User: A methionine lies amid the helices of the binding site on this target, a DUF4145 domain-containing protein from Pseudomonadota.

The target sequence: MNGAYEEGAKCLAIGCYNAAGTMFRLCLDYATKGLIPDGDGGPAAKIKRSLGLRMEWLFDNKLLPAALRELAECVKDDGNDGAHEGILDKAAAEDLEEFTYLFLERLYTEPQRLAEAKARREERRNKEA

The starting minibinder: GRSLSPPNAEKAMQFVKEARALNRRAERRLEEALRNGEDYAKVKREVFEEFYALLKKYFPGENLEQFERAFAS

Predicted structure:
């Protein structure tokens, strides 16, 4: 009885982790496609279609901050060193989730936060006039 | 000056925040269903529908067959 219950929970949790991984890879795919230049300056179609090749091209062309390259290596390996079969356990899915969050934090949130702080400081100075 | 607001990144970040929250709720809900002897297949379908709705909200033009297969496996 308890063994079947625990086995059922493990199987379903694994299914959720694979699905979670798919979501975060789709998210990264969407975010990095937005960085590709339109027109003649962009990469070849083979590179555009592959998340890993696309990210390498973006780094080589300085369209991604160099500091993110180490994080990107984890994503390019499908975010899982221990499951080359494409099956994610809980730890691997949580790692992919965290890498995706940190990647976007560094790419968007931190720069936006700095820009907002600058705007607030300038607004205070204008009120003194 | 130089803009550091890449296209698509704001939407992607908002999606990640919502997806992280949904992952935590879904995990707890599925564990609760097993613990309480609920109809697990029904609860799993409800969880799937929440993820599917979230993906359609943020990526309405994307093919979600890969997600559907991953969730069923």
């Amino acid at each position: 009885m308890n063994g079947a219950y625990e086995e059922g929970a493990k199987c379903l949790a694994i299914g959720c982790y694979n699905a979670a991984g798919t979501m975060f890879r789709l998210c990264l795919d969407y975010a990095t496609k937005g960085l590709i230049p339109d027109g003649d300056g962009g990469p070849a179609a083979k590179i555009k279609r592959s998340l890993g090749l696309r990210m390498e091209w973006l780094f080589d062309n300085k369209l991604l901050p160099a500091a993110l390259r180490e994080l990107a290596e984890c994503v390019k390996d499908d975010g899982n060193d221990g499951a080359h079969e494409g099956i994610l356990d809980k730890a691997a899915a949580e790692d992919l989730e965290e890498f995706t969050y940190l990647f976007l934090e560094r790419l968007y949130t931190e720069p936006q936060r700095l820009a907002e702080a600058k705007a607030r400081r300038e607004e205070r100075r204008n009120k003194e006039a | 000056g130089r803009s550091l607001s890449p296209p698509n990144a704001e939407k992607a970040m908002q999606f990640v925040k919502e997806a992280r929250a949904l992952n935590r709720r879904a995990e707890r809900r599925l564990e609760e269903a097993l613990r309480n002897g609920e109809d697990y297949a029904k609860v799993k379908r409800e969880v799937f529908e929440e993820f599917y709705a979230l993906l359609k909200k943020y990526f309405p033009g994307e093919n979600l067959e890969q997600f559907e297969r991953a969730f069923a496996s």

How do they meet?

Expert: The binder's first helix runs along the target's nonpolar Met23, Phe24 and Leu104, reaching its charged Lys90 and Glu97. All structures and outcomes here are computed predictions about the interface, not measurements. Each design alters the template, the best binder so far.

User: What about leucine in place of Ala19, glutamine in place of Glu31 and glycine in place of Ser73?

Expert: This is expected to hurt badly, leaving no reliable binding arrangement. Only Ala19 has firm contacts beforehand, against target Met23 and Phe24, so leucine may be too bulky there.

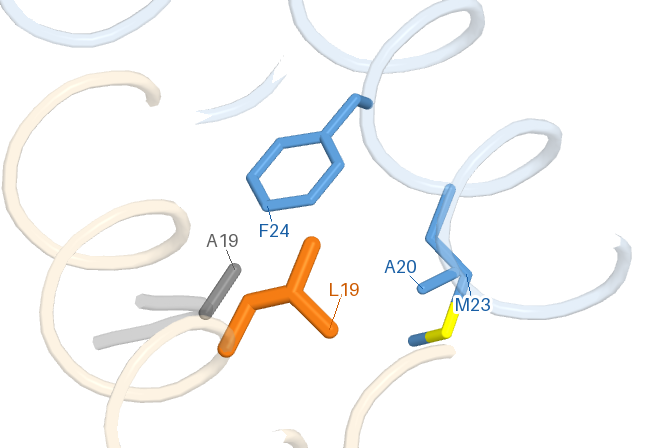
Leucine (orange) in place of Ala19 (gray), beside target Met23 and Phe24 (blue). Each close-up shows one of several predicted models, with close polar atoms joined by dashes; a bond that most other predictions lack is treated as absent in the text.

User: Aspartate in place of Ala12, with alanine in place of Phe15?

Expert: The predicted effect is strongly negative, and the binder cannot be placed with confidence. Aspartate probably buries a charge beside target Leu104, while alanine removes the ring covering Met23 and Cys27.

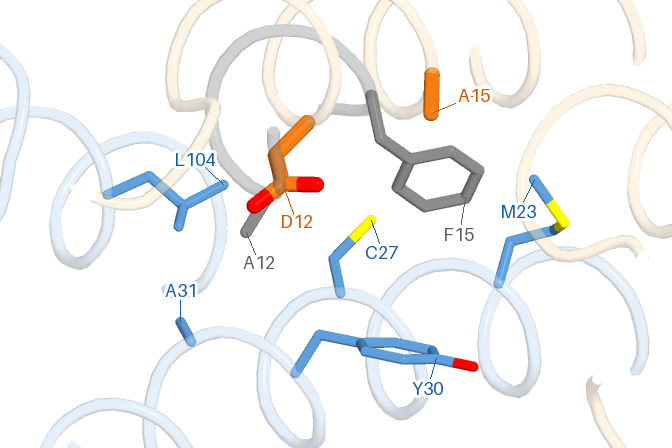
Aspartate in place of Ala12 and alanine in place of Phe15, near target Met23, Cys27 and Leu104.

User: Threonine in place of Ser5, and leucine in place of Met13?

Expert: This design is expected to help and becomes the template. Leucine keeps methionine's contacts with target Tyr101, Leu104 and Tyr108 and adds Glu105. Threonine trades a hydrogen bond to target Gln112 for packing against it and Tyr108. Either could supply the gain.

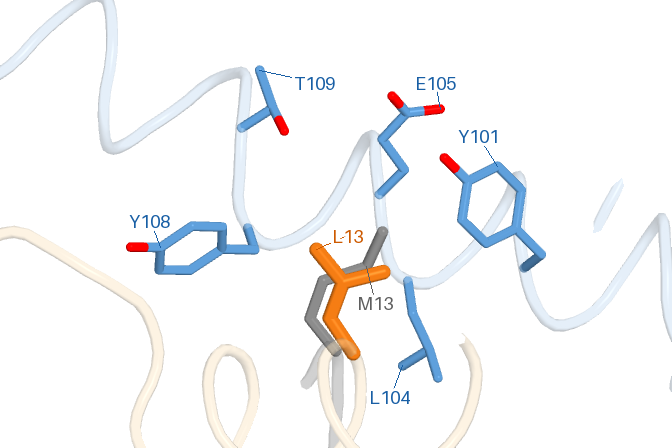
Leucine in place of Met13, among target Tyr101, Leu104, Glu105 and Tyr108.

User: Valine in place of Asn8, phenylalanine in place of Asn23 and valine in place of Phe48?

Expert: Together they are predicted to strengthen binding, and all carry forward. Where Asn23 hydrogen-bonds to target Glu97, the ring spreads across Cys16, Tyr17, Ala20, Ala93, Glu94 and Glu97, plausibly filling a hollow. Val8 still touches target Tyr30 without asparagine's hydrogen bonds, and position 48 stays off the interface. The binder also shifts, bringing its Arg2 and Leu4 onto target Leu35.

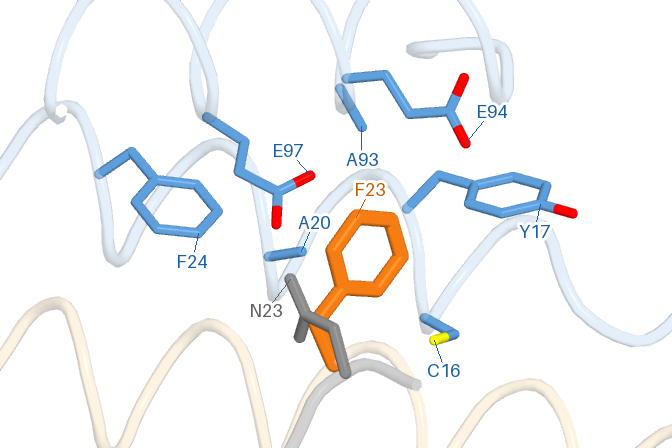
Phenylalanine in place of Asn23, with target Tyr17, Ala20, Glu94 and Glu97.

User: What do leucine in place of Ala9 and histidine in place of Arg24 do?

Expert: They are predicted to be harmful. Leucine gains target Ala31 and Leu107, but histidine exchanges salt bridges with Glu94 and Glu97 for a hydrogen bond to Glu97. The lost charge may outweigh the added packing.

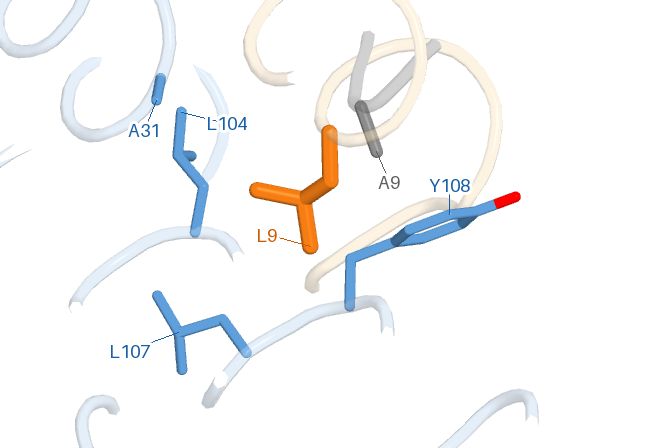
Leucine in place of Ala9, near target Ala31, Leu107 and Tyr108.

User: Histidine in place of Leu4, threonine in place of Ala26 and leucine in place of Phe51?

Expert: These are expected to hurt greatly, and no dependable complex emerges. In the template, Leu4 rests on target Ala31, Leu35 and Leu107, Phe51 covers Ala19 and Met23, and Ala26 grazes Cys16. Disturbing either nonpolar patch could explain it.

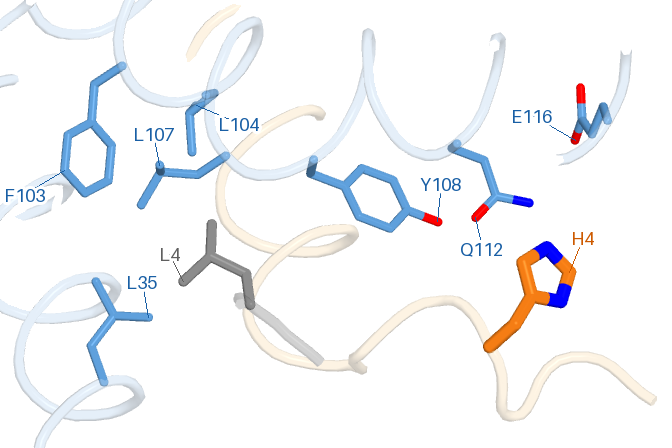
Histidine in place of Leu4, overlaid on the template's pose, near target Leu35 and Leu107.

User: Phenylalanine in place of Leu13, plus glutamate in place of Leu34?

Expert: The pair is predicted to be harmless but no better, so the template stays. The ring adds target Tyr101, while glutamate gives up Tyr5, Ala9 and Leu12. These effects may cancel, or both be small.

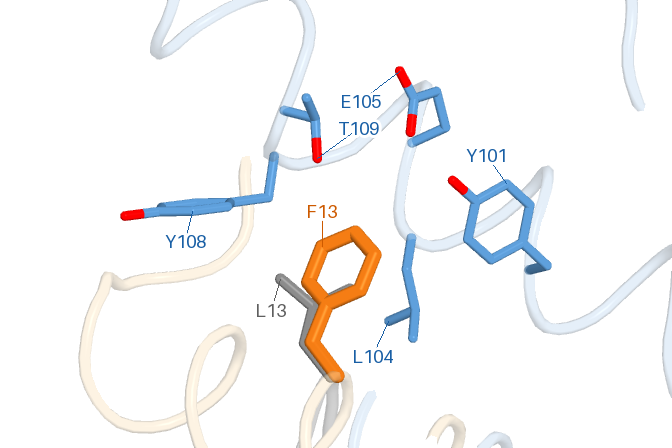
Phenylalanine in place of Leu13, beside target Tyr101, Leu104 and Tyr108.

User: Proline in place of Arg2, glutamine in place of Val8 and glutamate in place of Tyr40?

Expert: This design is predicted to weaken binding. The old side chains rest on target Leu35, Tyr30 and Leu12 respectively, whereas their replacements only skim the surface, suggesting a loss spread across the interface.

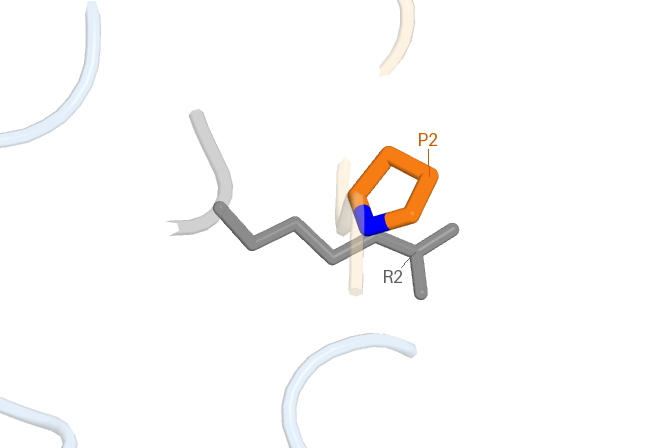
Proline in place of Arg2, with the old binder overlaid on the new pose and no target residue close enough to draw.

User: How about leucine in place of Lys11 and isoleucine in place of Leu13?

Expert: The predicted effect is large and negative. Position 11 loses target Tyr30, and isoleucine keeps Leu104 but loses Tyr108, perhaps because it branches closer to the backbone. The binder's Arg2 and Leu4 also shed contacts.

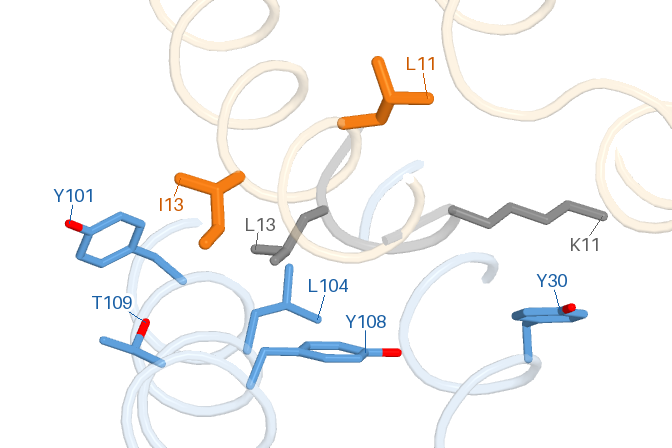
Isoleucine in place of Leu13 and leucine in place of Lys11, with target Tyr30, Leu104 and Tyr108.

User: Phenylalanine in place of Arg24, and aspartate in place of Glu27?

Expert: They are predicted to be very harmful. Phenylalanine forfeits the salt bridges to target Glu94 and Glu97 and finds no lasting partner. Aspartate keeps its charge but seems too short for glutamate's bonds to target Tyr17 and Lys90.

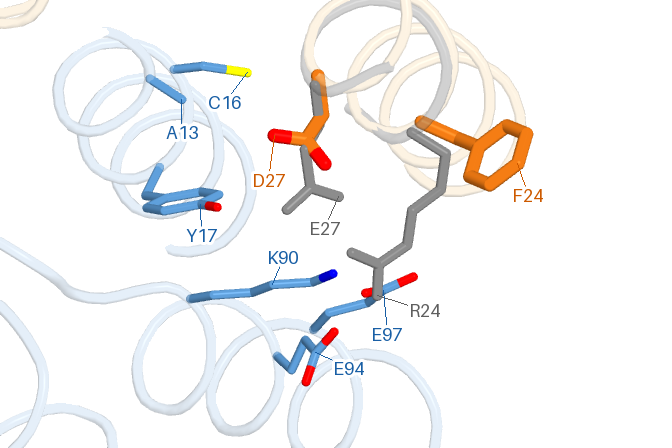
Aspartate in place of Glu27 and phenylalanine in place of Arg24, near target Tyr17, Lys90, Glu94 and Glu97.

User: Lysine in place of Leu22, with arginine in place of Glu27?

Expert: This is expected to hurt. Arginine pairs with target Glu94, but drops the Tyr17 hydrogen bond and brings positive charge near Lys90, probably turning attraction into repulsion. Position 22 loses only a glancing touch on target Met23.

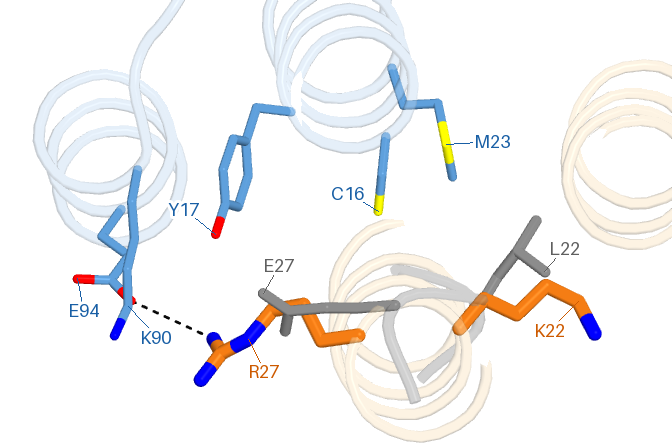
Arginine in place of Glu27 and lysine in place of Leu22, with target Tyr17, Met23, Lys90 and Glu94.

User: Leucine in place of Phe15, and phenylalanine in place of Leu55?

Expert: The swap is predicted to weaken binding sharply. Leu15 retains target Met23 and Cys27, while position 55 keeps Leu26 but leaves Met23 for Tyr30. The binder's Arg2 and Leu4 lose target Leu35, so the altered shapes may unseat that loop.

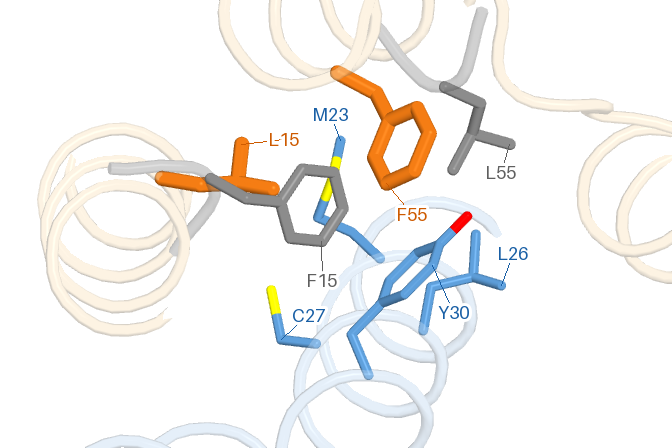
Phenylalanine in place of Leu55 and leucine in place of Phe15, by target Met23, Leu26, Cys27 and Tyr30.

User: Lysine in place of Leu4, tyrosine in place of Glu31 and glutamate in place of Phe59?

Expert: These are expected to hurt severely. Lysine abandons target Ala31, Leu35 and Leu107, a patch presumably ill suited to charge, and the binder shifts. Tyr31 gains a hydrogen bond to target Tyr17 and Glu59 still meets Tyr30, evidently without compensating.

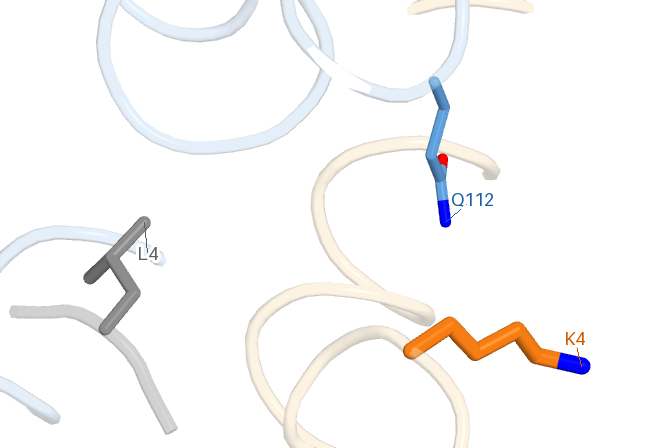
Lysine in place of Leu4, near target Gln112, with the old binder overlaid on the new pose.

User: What if valine in place of Tyr40 accompanies phenylalanine in place of Leu55?

Expert: The predicted effect is strongly negative. Valine still touches target Leu12, while Phe55 again loses Met23. That repetition casts suspicion on Phe55, though neither design isolates it and the modest contact changes hardly explain so large a drop.

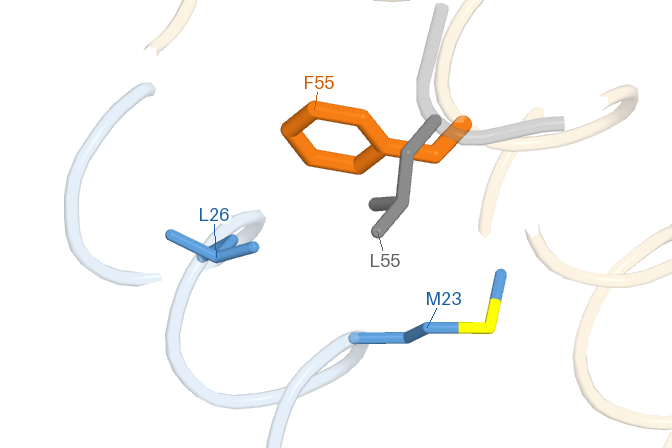
Phenylalanine in place of Leu55, beside target Met23 and Leu26.

User: Serine in place of Ala26, and asparagine in place of Glu27?

Expert: This pair is predicted to be harmful. Serine brushes target Cys16 just as alanine does. Short, neutral asparagine loses the Tyr17 hydrogen bond and Lys90 salt bridge, making it the likelier cause.

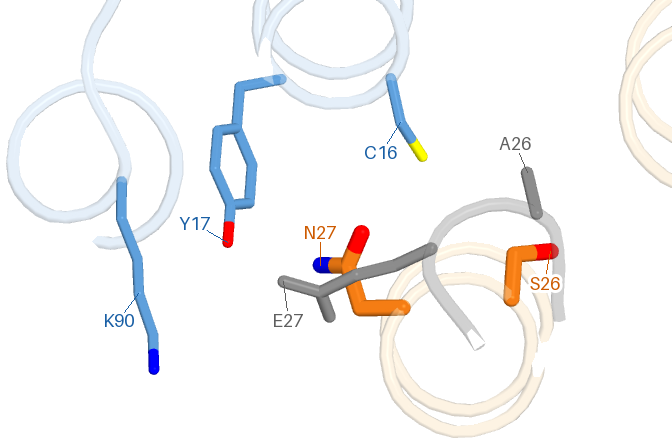
Asparagine in place of Glu27 and serine in place of Ala26, near target Cys16, Tyr17 and Lys90.

User: Tyrosine in place of Ser3, with phenylalanine in place of Val16?

Expert: They are predicted to strengthen binding, giving a new template. Valine touches target Cys27 and Leu104, whereas phenylalanine spans Phe24, Glu97, Thr100, Tyr101 and Leu104. Tyrosine settles on target Leu107 and Pro111, where serine makes little contact. Both rings plausibly bury more surface.

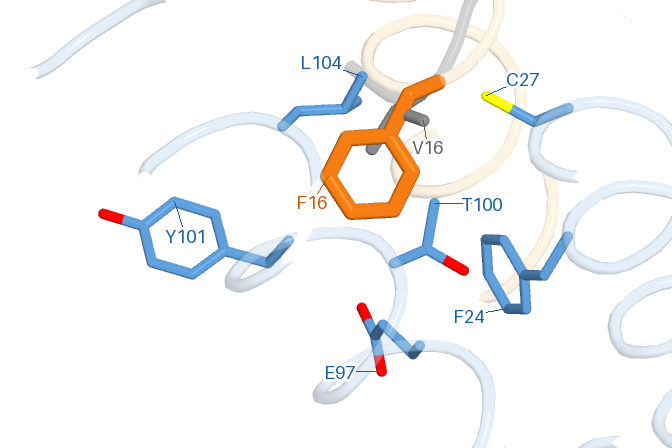
Phenylalanine in place of Val16, among target Phe24, Thr100, Tyr101 and Leu104.

User: Glutamine in place of Glu27, and isoleucine in place of Phe71?

Expert: The predicted effect is neutral, and neither is kept. Glutamine loses the bonds to target Tyr17 and Lys90, while position 71 moves from target Ala19 to Thr22 and Met23. Either that packing compensates, or those bonds matter less than earlier designs suggest.

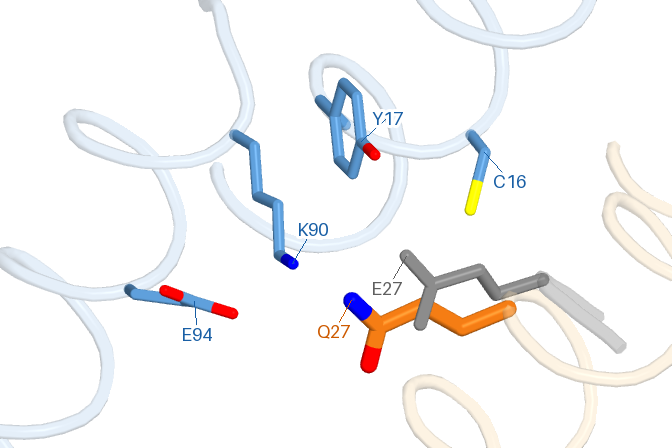
Glutamine in place of Glu27, with target Cys16, Tyr17 and Lys90.

User: Phenylalanine in place of Ala12, tyrosine in place of Arg20 and histidine in place of Ala70?

Expert: This design is expected to hurt greatly. Tyrosine loses the salt bridge to target Glu97, and position 12 moves from Tyr30 to Leu26 and Cys27, possibly crowding the helices. Histidine's new hydrogen bond to target Thr22 does not rescue it.

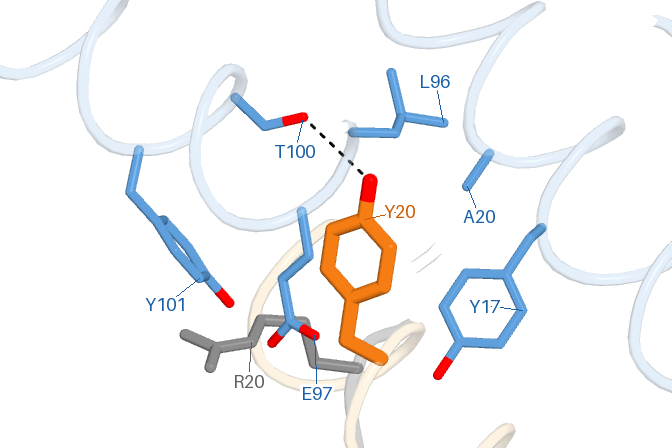
Tyrosine in place of Arg20, near target Tyr17, Ala20 and Glu97, with the old binder overlaid on the new pose.

User: Isoleucine in place of Tyr3, methionine in place of Ala9 and glutamine in place of Phe67?

Expert: These are predicted to be harmless, without improving on the template. Methionine keeps target Tyr108 and glutamine keeps Thr22, while isoleucine lets go of Leu107 and Pro111. This hints that the binder's Phe16 matters more than its Tyr3.

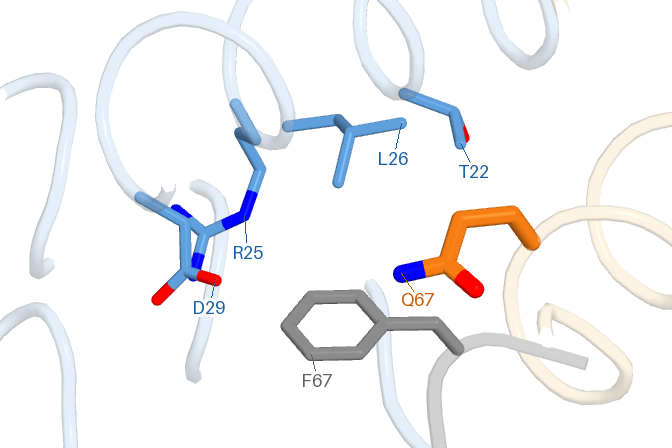
Glutamine in place of Phe67, near target Thr22, Arg25 and Leu26.

User: Which design comes out best?

Expert: The template carrying Tyr3, Thr5, Val8, Leu13, Phe16, Phe23 and Val48. It is predicted to bind far better than the start, with a confidently modelled interface.

Its sequence: GRYLTPPVAEKALQFFKEARALFRRAERRLEEALRNGEDYAKVKREVVEEFYALLKKYFPGENLEQFERAFAS

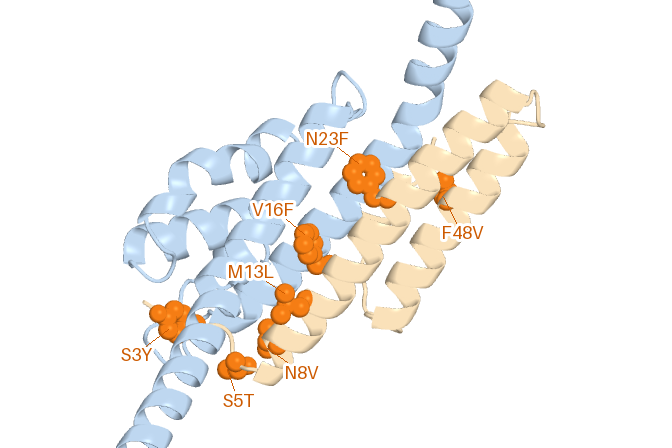
The final complex, with the target pale blue, the binder pale orange and side chains differing from the start as orange spheres.

User: What does this target want from a binder?

Expert: Because replacements come in groups, each position's role is inferred. The predictions favor aromatic rings at binder positions 16 and 23, on either side of target Phe24. Around them, they favor Leu4 on the target's Leu35 and Leu107, leucine or phenylalanine at 13 against Leu104 and Tyr108, and binder Phe15, Phe51 and Leu55 over target Met23.

At the charged patch, they favor arginines at binder positions 20 and 24 facing target Glu97, with the latter also reaching Glu94. Glutamate at 27 suits target Tyr17 and Lys90, though glutamine may serve.

They disfavor enlarging the binder's Ala12 or Ala19, polar or charged residues at 4, isoleucine at 13, phenylalanine at 55, and shorter or positively charged side chains at 27.